# Shaping an antibody against BamE

How can a binder cover greasy side chains without stranding the charges beside them? This site on BamE, a subunit of the beta-barrel assembly machine from Ferrimonas, mixes leucine, methionine and aromatic rings with acidic and basic residues. Burying nonpolar surface is generally favorable, but a charge taken out of water needs a partner.

The target sequence: MRWMGITVAALLLLSGCSRITQDNYDKLELGMSKADVEAVIGRADDCSGSMGTETCVWGTDQRQIKVGFAADRAMLFTHKGL

The starting antibody Fv: VH: EVQLVESGGGLVQPGGSLRLSCAASGFTLSGYFIHWVRQAPGKGLEWVARIKASVGIINYADSVKGRFTISADTSKNTAYLQMNSLRAEDTAVYYCARFFDYQRGDTPDYWGQGTLVTVSS VL: DIQMTQSPSSLSASVGDRVTITCRASQDILILLAWYQQKPGKAPKLLIYSASSLQSGVPSRFSGSGSGTDFTLTISSLQPEDFATYYCQQYQPKPLTFGQGTKVEIK

Modelled complex:
């Protein structure tokens, strides 16, 4: 438990195969919680928002999934480069 | 043109079995959720099951879980509903449908014409 | 499971009337609600998605509103082809559930 930070870095290296794929994007559904989405495509790389809304991004500017949440329910999905 | 055509309905005794087919044309069935929705005579709509074969997602309503099995044959572009241990309350018109897919930008829904299943003792 | 309750169960109206149908969800579903029209012997047809978004090809006399638990379908001036049964449906979370339907009959 004490080495979660180191373990996270090691897990990222061990998971070098991207979960940012068309097949995984196709599993996402409206109304999923952020936790549900992360169970499919991994932890979000960046999230921003306020007042019960949040937009999270997975991947890079060239290959990404983006999900918009309202009240912890996915309302918008986009992707590129998959 | 997208089409869904159900077949396989008929008269069956309680405890019996039927297999319904949902033949798709105008799109690749395995890439979309295909739903079964039933409507008992004079009653409302009840969702039954869904499949998205390309990613292996299947879900059932509690009322049919353990008795019904949804599947797809991608080579025939067809989904199936195997109905076992049929009961009188399973009597309904069964529709297959591709609901609109907000994620894909598809806005139209597509439904078949329905097939009647009658479970009568 | 989320229960969807429609009101009224049936109504009688004349051509030209404004018709309002309500749908209540047993839990907050945000705007994840659709409205369907069904005529006798036919499959349902989508009218409204995301609570208020009009499906392409649906006449502008149809409108939807609401969020959370309380939703409304309005037909601003009823036409002869609008006599049908209307269903609301929540499409998250699973299982998907429909309201019991509202039958709109000619007066």
């Amino acid at each position: 438990m004490r080495w979660m930070g180191i373990t996270v870095a090691a897990l990222l290296l061990l998971s070098g195969c991207s979960r940012i794929t068309q097949d995984n994007y196709d599993k996402l559904e409206l109304g999923m919680s952020k936790a549900d989405v992360e169970a499919v495509i991994g932890r979000a790389d960046d999230c921003s928002g306020s007042m019960g809304t949040e937009t999270c991004v997975w991947g890079t500017d060239q290959r990404q999934i983006k999900v918009g949440f309202a009240a912890d329910r996915a309302m918008l999905f986009t992707h590129k480069g998959l | 043109e997208v089409q869904l055509v159900e077949s396989g309905g008929g008269l069956v005794q309680p405890g019996g079995s039927l297999r319904l087919s949902c033949a798709a044309s105008g799109f690749t069935l395995s890439g979309y959720f295909i739903h079964w929705v039933r409507q008992a005579p004079g009653k409302g709509l009840e969702w039954v099951a869904r499949i998205k074969a390309s990613v292996g997602i299947i879900n059932y309503a509690d009322s049919v879980k353990g008795r019904f099995t949804i599947s797809a044959d991608t080579s025939k572009n067809t989904a199936y509903l195997q109905m076992n241990s049929l009961r009188a309350e399973d009597t309904a018109v069964y529709y297959c449908a591709r609901f609109f897919d907000y994620q894909r930008g598809d806005t139209p829904d597509y439904w078949g014409q329905g097939t009647l299943v009658t479970v009568s003792s | 499971d989320i229960q969807m309750t429609q009101s009224p169960s049936s109504l009688s109206a004349s051509v030209g009337d404004r018709v309002t149908i309500t749908c209540r969800a047993s839990q907050d579903i945000l705007i994840l609600l659709a409205w369907y029209q069904q005529k006798p012997g036919k499959a349902p047809k989508l009218l409204i998605y995301s609570a208020s978004s009009l499906q392409s090809g649906v006449p502008s006399r149809f409108s939807g509103s609401g969020s959370g638990t309380d939703f409304t379908l309005t037909i601003s001036s009823l036409q002869p082809e609008d006599f049908a049964t209307y269903y609301c449906q929540q499409y998250q979370p699973k299982p998907l559930t429909f309201g019991q339907g509202t039958k709109v009959e000619i007066k």

All structures and changes in binding described here come from computation, not experiment. The prefixes H: and L: mark the antibody's heavy and light chains, and unprefixed residues belong to BamE. Numbering runs sequentially along each chain. The starting design, which has no reliably modelled pose, is the current lead until another beats it.

## H:I57R + L:I29N

Does it pay to replace isoleucines in CDR-H2 and CDR-L1 with charged and polar residues?

Result: The pair is expected to hurt and is dropped. Neither this design nor the start can be placed reliably on BamE, so contacts offer no explanation.

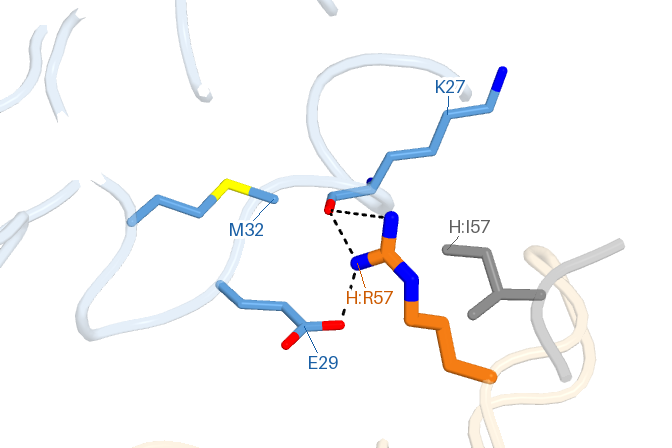
H:I57R near K27, E29 and M32, with the old side chain gray, the new one orange and target residues blue. These views use one predicted model apiece and draw its polar contacts as dashes; the text goes by what most predictions agree on, which may be fewer bonds.

## H:K52H + L:L30Y

What about putting rings into the same two loops?

Result: This design comes out behind in the prediction, and the start remains the current lead. With the pose still uncertain, the cause cannot be traced.

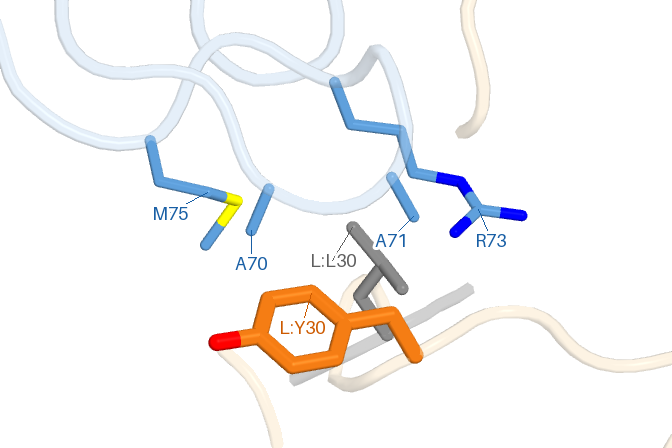
L:L30Y beside A70, A71, R73 and M75.

## L:L32I + L:Q92L

What happens when a methyl branch moves in CDR-L1 and an amide becomes a hydrocarbon in CDR-L3?

Result: The modelled interface improves, and both substitutions carry forward. A definite pose emerges, with L:I32 against the target's L30 and M75, and L:L92 also against L30. Together they may form a nonpolar seat for that leucine, though their contributions cannot be separated.

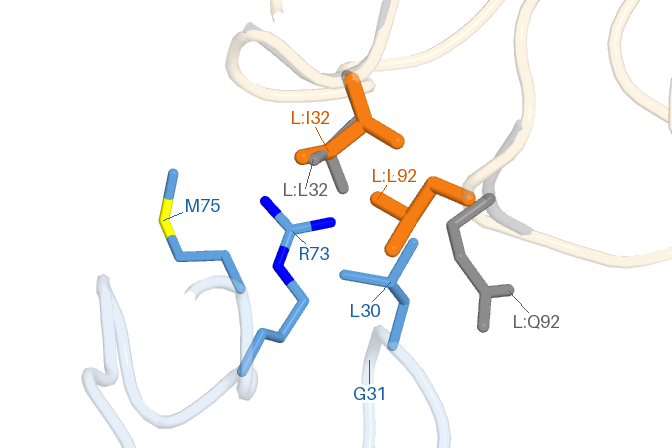
L:Q92L and L:L32I overlaid on the old side chains near L30, G31, R73 and M75.

## H:Y102L + L:L30F

Is it useful to remove a ring from CDR-H3 while adding one to CDR-L1?

Result: The design comes out far ahead in the prediction and becomes the current lead. H:L102 keeps the tyrosine's contact with L30 but gives up F77. L:F30 touches R73 and M75, as the leucine did, and also reaches A70 and A71.

Elsewhere, H:F33 now meets E29, H:I57 meets K27 and L:I32 meets R73. H:V55 leaves D26, and H:Q103 loses a hydrogen bond to the L28 backbone. The broad phenyl ring plausibly suits the low surface formed by two alanines, but either substitution could drive the gain.

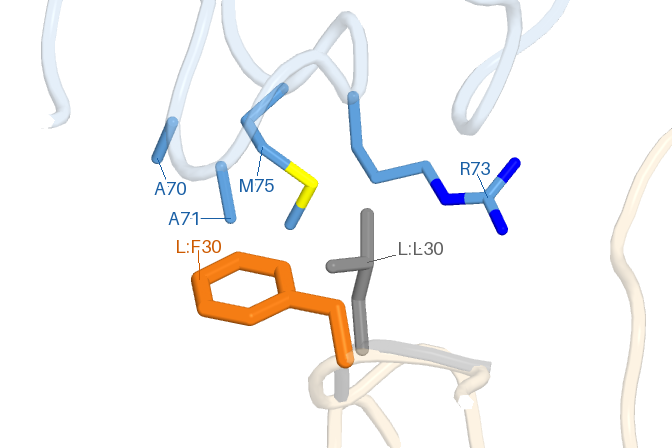
L:L30F overlaid on the old side chain near A70, A71, R73 and M75.

## H:V55S + L:P93S

Can small, polar serines stand in for a CDR-H2 valine and a CDR-L3 proline?

Result: The modelled interface deteriorates sharply, so neither is kept. In the current lead, H:V55 rests against D23 and K27, while L:P93 lies along E29, G31 and M32. The serine design has no dependable pose, perhaps because it sacrifices both packing surface and loop rigidity.

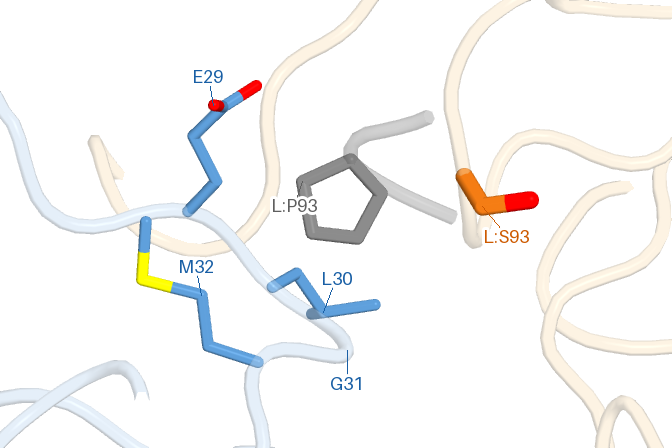
An overlay of L:P93S beside E29, L30, G31 and M32.

## H:R50H

Can histidine do the work of arginine in CDR-H2?

Result: The substitution is expected to hurt greatly and is discarded. H:R50 forms a salt bridge with E29, whereas histidine makes no lasting target contact. H:V55 gains D26, and L:I32 loses R73. Shorter and mostly neutral, histidine probably cannot partner the carboxylate.

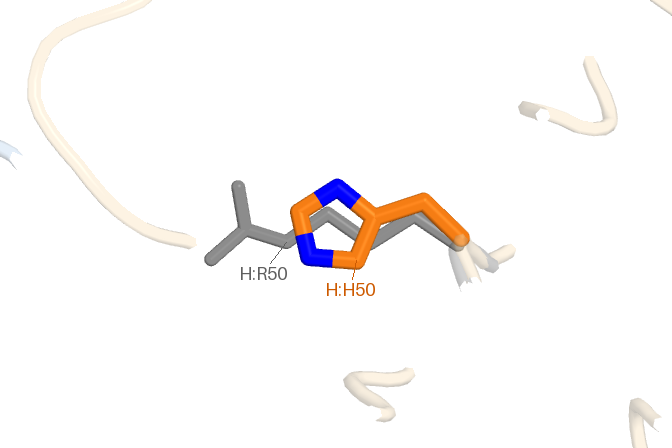
An overlay of H:R50H, with no target residue close enough to draw.

## H:V55K + H:L102W

How do larger side chains fare in CDR-H2 and CDR-H3?

Result: The design falls far behind in the prediction, and the current lead stands. The valine touches D23 and K27 and the leucine touches L30, but their replacements leave the pose unresolved. Lysine might repel K27, or tryptophan might crowd the interface.

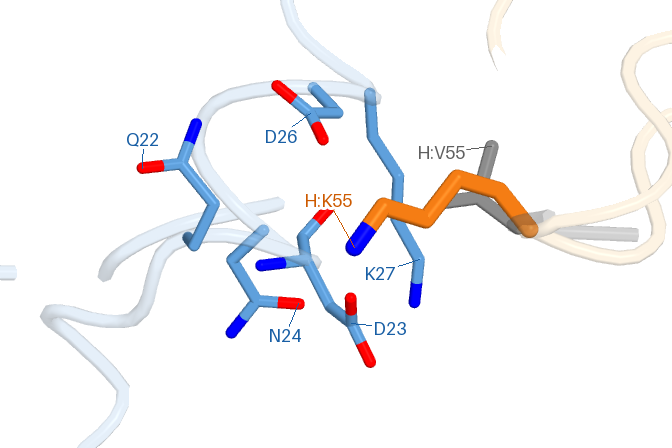
An overlay of H:V55K near D23, D26 and K27.

## H:Q103T + L:F30L

What if a CDR-H3 glutamine shortens to threonine while the CDR-L1 phenylalanine reverts to leucine?

Result: The modelled interface deteriorates, and the pair is set aside. H:Q103 hydrogen-bonds to the Y25 backbone and nestles against Y25, L28 and F77. Threonine instead bonds to Y25 through its own backbone and touches E29, L30 and F77. L:L30 retains A70, A71 and R73 but loses M75. R73 also loses its contact with L:I32 and its hydrogen bond to the L:D28 backbone. Either chain could account for the setback.

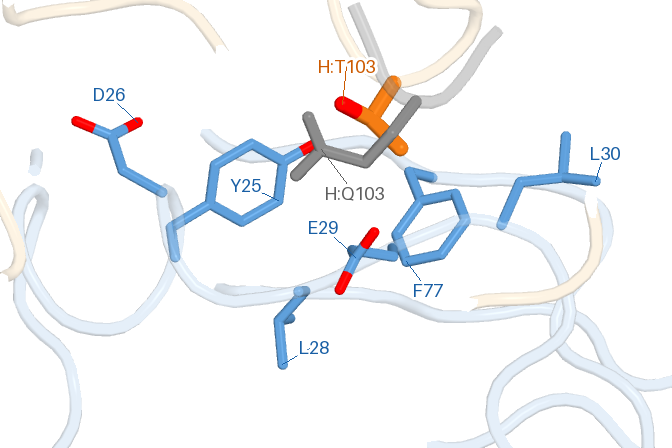
H:Q103T among Y25, L28, E29, L30 and F77.

## L:I31V

Does trimming one carbon from this CDR-L1 side chain matter?

Result: The prediction is essentially unchanged, and the current lead keeps its isoleucine. L:I31 sits against M75, which valine only grazes. That extra contact seems to contribute little.

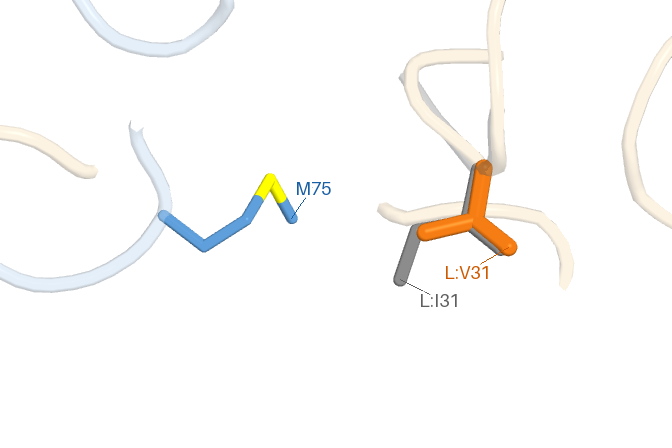
L:I31V next to M75.

## H:Q103L

Would a purely nonpolar residue suit this CDR-H3 position?

Result: Leucine is expected to hurt and is not adopted. It keeps F77 and picks up L30, but loses the glutamine's contacts with Y25 and L28, including the hydrogen bond to the Y25 backbone. L:I32 also parts from R73. This single substitution suggests that the amide supplies a polar anchor that hydrocarbon cannot replace.

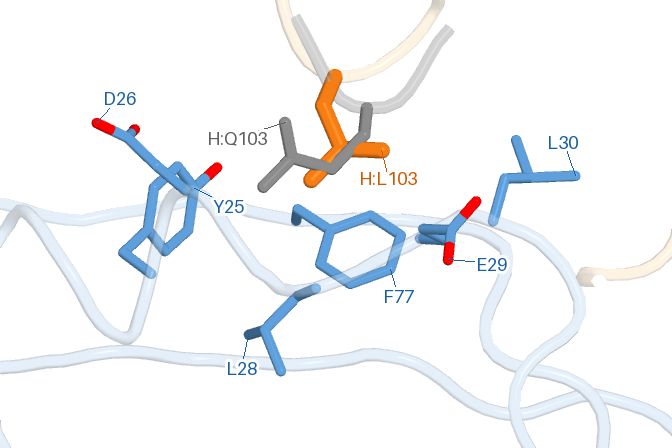
H:Q103L among Y25, L28, L30 and F77.

## L:P93R

With E29 nearby, how does a positive charge fare in place of the CDR-L3 proline?

Result: The design comes out far behind in the prediction, so proline stays. Arginine holds no stable target contact, forfeiting the fit against E29, G31 and M32. L:K94 gains a salt bridge to E29, but R73 loses both L:F30 and its bond to the L:D28 backbone. Compact shape appears to matter more here than charge.

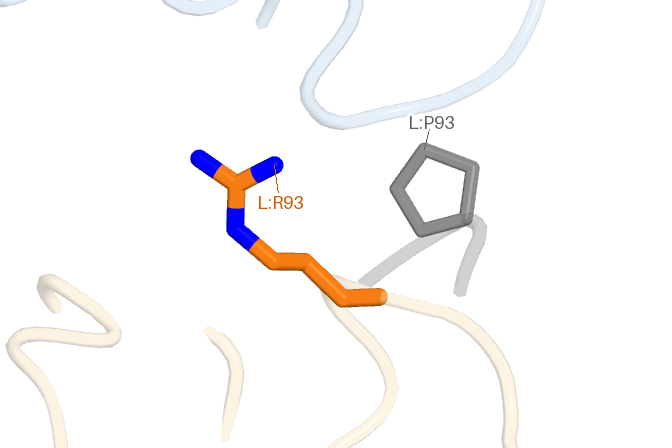
An overlay of L:P93R, with no target residue within drawing range.

## H:Q103W + L:I32L

What follows from placing tryptophan in CDR-H3 and restoring a CDR-L1 leucine?

Result: The modelled interface deteriorates, leaving the current lead in place. Tryptophan touches Y25 and F77 and hydrogen-bonds to Y25, but the glutamine's bond to the backbone and its L28 contact are gone. L:L32 has the same partners as isoleucine, while L:L92 loses G31. The bulky ring may fit less well than the amide, though the pairing leaves this uncertain.

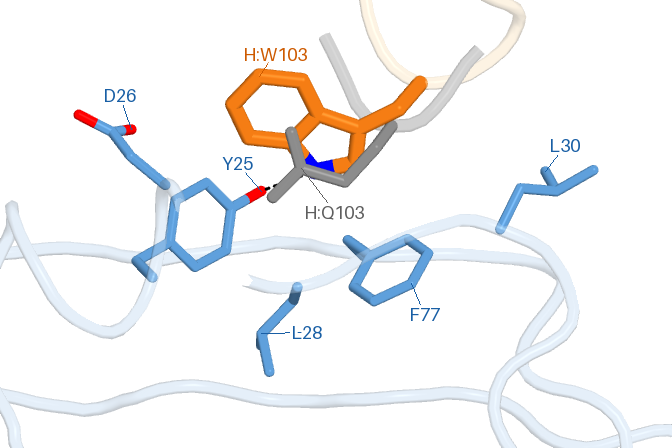
H:Q103W beside Y25, L28, L30 and F77.

## H:R50I

Could a branched hydrocarbon replace the CDR-H2 arginine?

Result: Isoleucine is expected to hurt badly and is rejected. It cannot form the salt bridge to E29, and no trustworthy pose remains. The charge pair may help to orient the antibody.

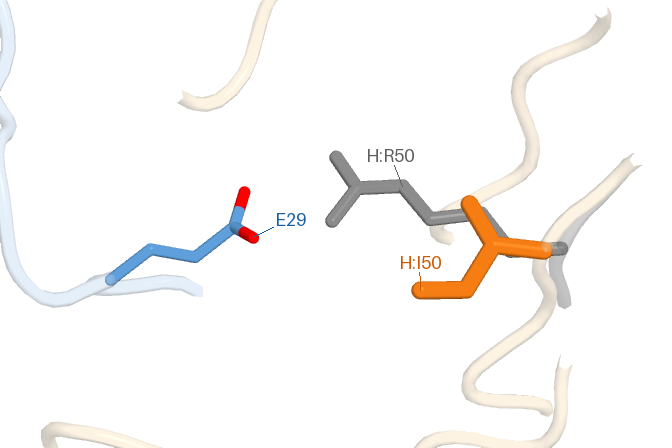
An overlay of H:R50I near E29.

## L:P95S

What does serine do in place of the other CDR-L3 proline?

Result: It is expected to help, and this design becomes the current lead. Neither residue touches BamE consistently, so contacts do not explain the gain. Proline restricts backbone angles, and removing it might let the loop settle more comfortably.

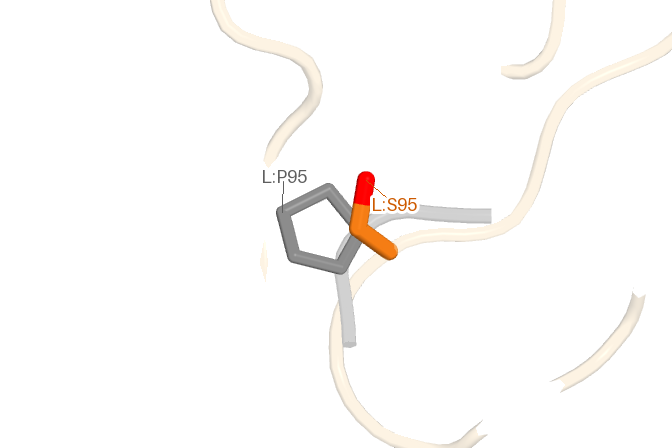
L:P95S, with no target residue near enough to show.

## H:R50L

Does leucine, which branches farther from the backbone than isoleucine, suit this CDR-H2 position?

Result: The modelled interface deteriorates severely, and arginine is retained. The design gives up the E29 salt bridge and has no convincing pose. Histidine, isoleucine and leucine all lack arginine's reach and dependable positive charge, which likely explains their shared outcome.

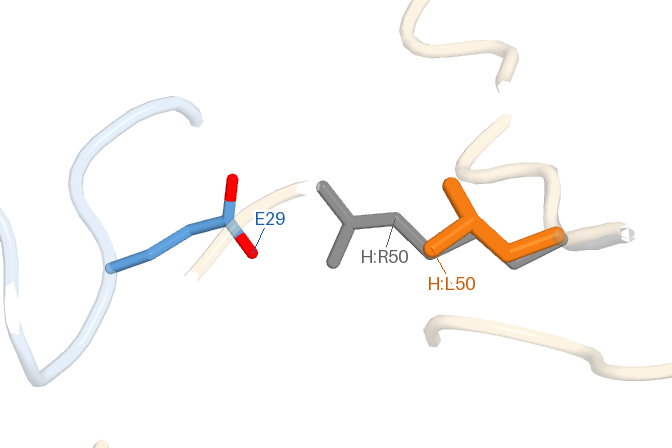
An overlay of H:R50L near E29.

## H:F33Y + H:Q103T

What if the CDR-H1 phenylalanine gains a hydroxyl alongside threonine in CDR-H3?

Result: The pair comes out behind in the prediction and is not carried forward. H:Y33 touches E29 just as phenylalanine does. Threonine again bonds to Y25 through its own backbone, keeping F77 but trading packing against Y25 and L28 for E29. L:I32 gains G31 and loses R73. Losing glutamine is a plausible cause, although the tyrosine is not tested alone.

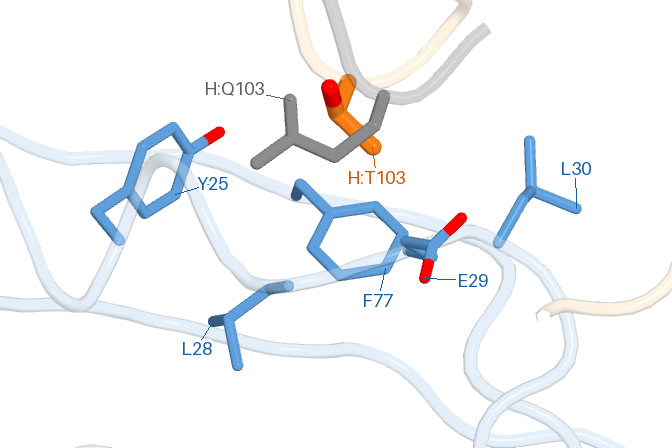
H:Q103T near Y25, L28, E29 and F77.

## What BamE asks of a binder

The best design overall carries H:Y102L + L:L30F + L:L32I + L:Q92L + L:P95S. It comes out far ahead of the start in the prediction, with a confidently modelled interface.

Its sequence: VH: EVQLVESGGGLVQPGGSLRLSCAASGFTLSGYFIHWVRQAPGKGLEWVARIKASVGIINYADSVKGRFTISADTSKNTAYLQMNSLRAEDTAVYYCARFFDLQRGDTPDYWGQGTLVTVSS VL: DIQMTQSPSSLSASVGDRVTITCRASQDIFIILAWYQQKPGKAPKLLIYSASSLQSGVPSRFSGSGSGTDFTLTISSLQPEDFATYYCQQYLPKSLTFGQGTKVEIK

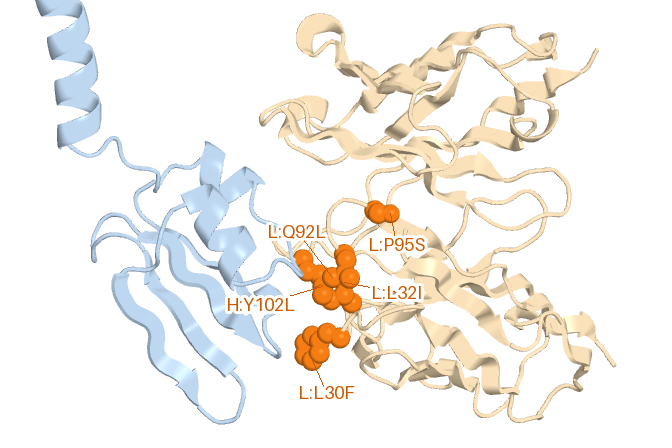
The whole final complex, with the target pale blue, the binder pale orange and side chains that differ from the start as orange spheres.

The predictions favor nonpolar cover for the target's L30 and M75 and their surroundings. L:F30 spreads a ring across A70, A71, R73 and M75, aliphatic L:I32 and H:L102 meet L30, and L:L92 lies against G31 and R73. These residues arrive in pairs, so their individual worth is uncertain. Compact L:P93 fits the loop from E29 to G31, while H:F33, H:V55 and H:I57 rest against charged side chains.

They also favor well-placed polar partners, chiefly a long, positive H:R50 for E29 and an amide at H:Q103 for the Y25 backbone. Hydrogen bonds from H:K52 to the D26 backbone, and between the L:D28 backbone and R73, complete the modelled interface.

The predictions argue against shorter, neutral residues at H:R50, against replacing the amide of H:Q103, and against exchanging L:P93 for a long, charged side chain. Each proline needs its own judgment: the models prefer to keep the one that lies against BamE, but favor serine in place of L:P95.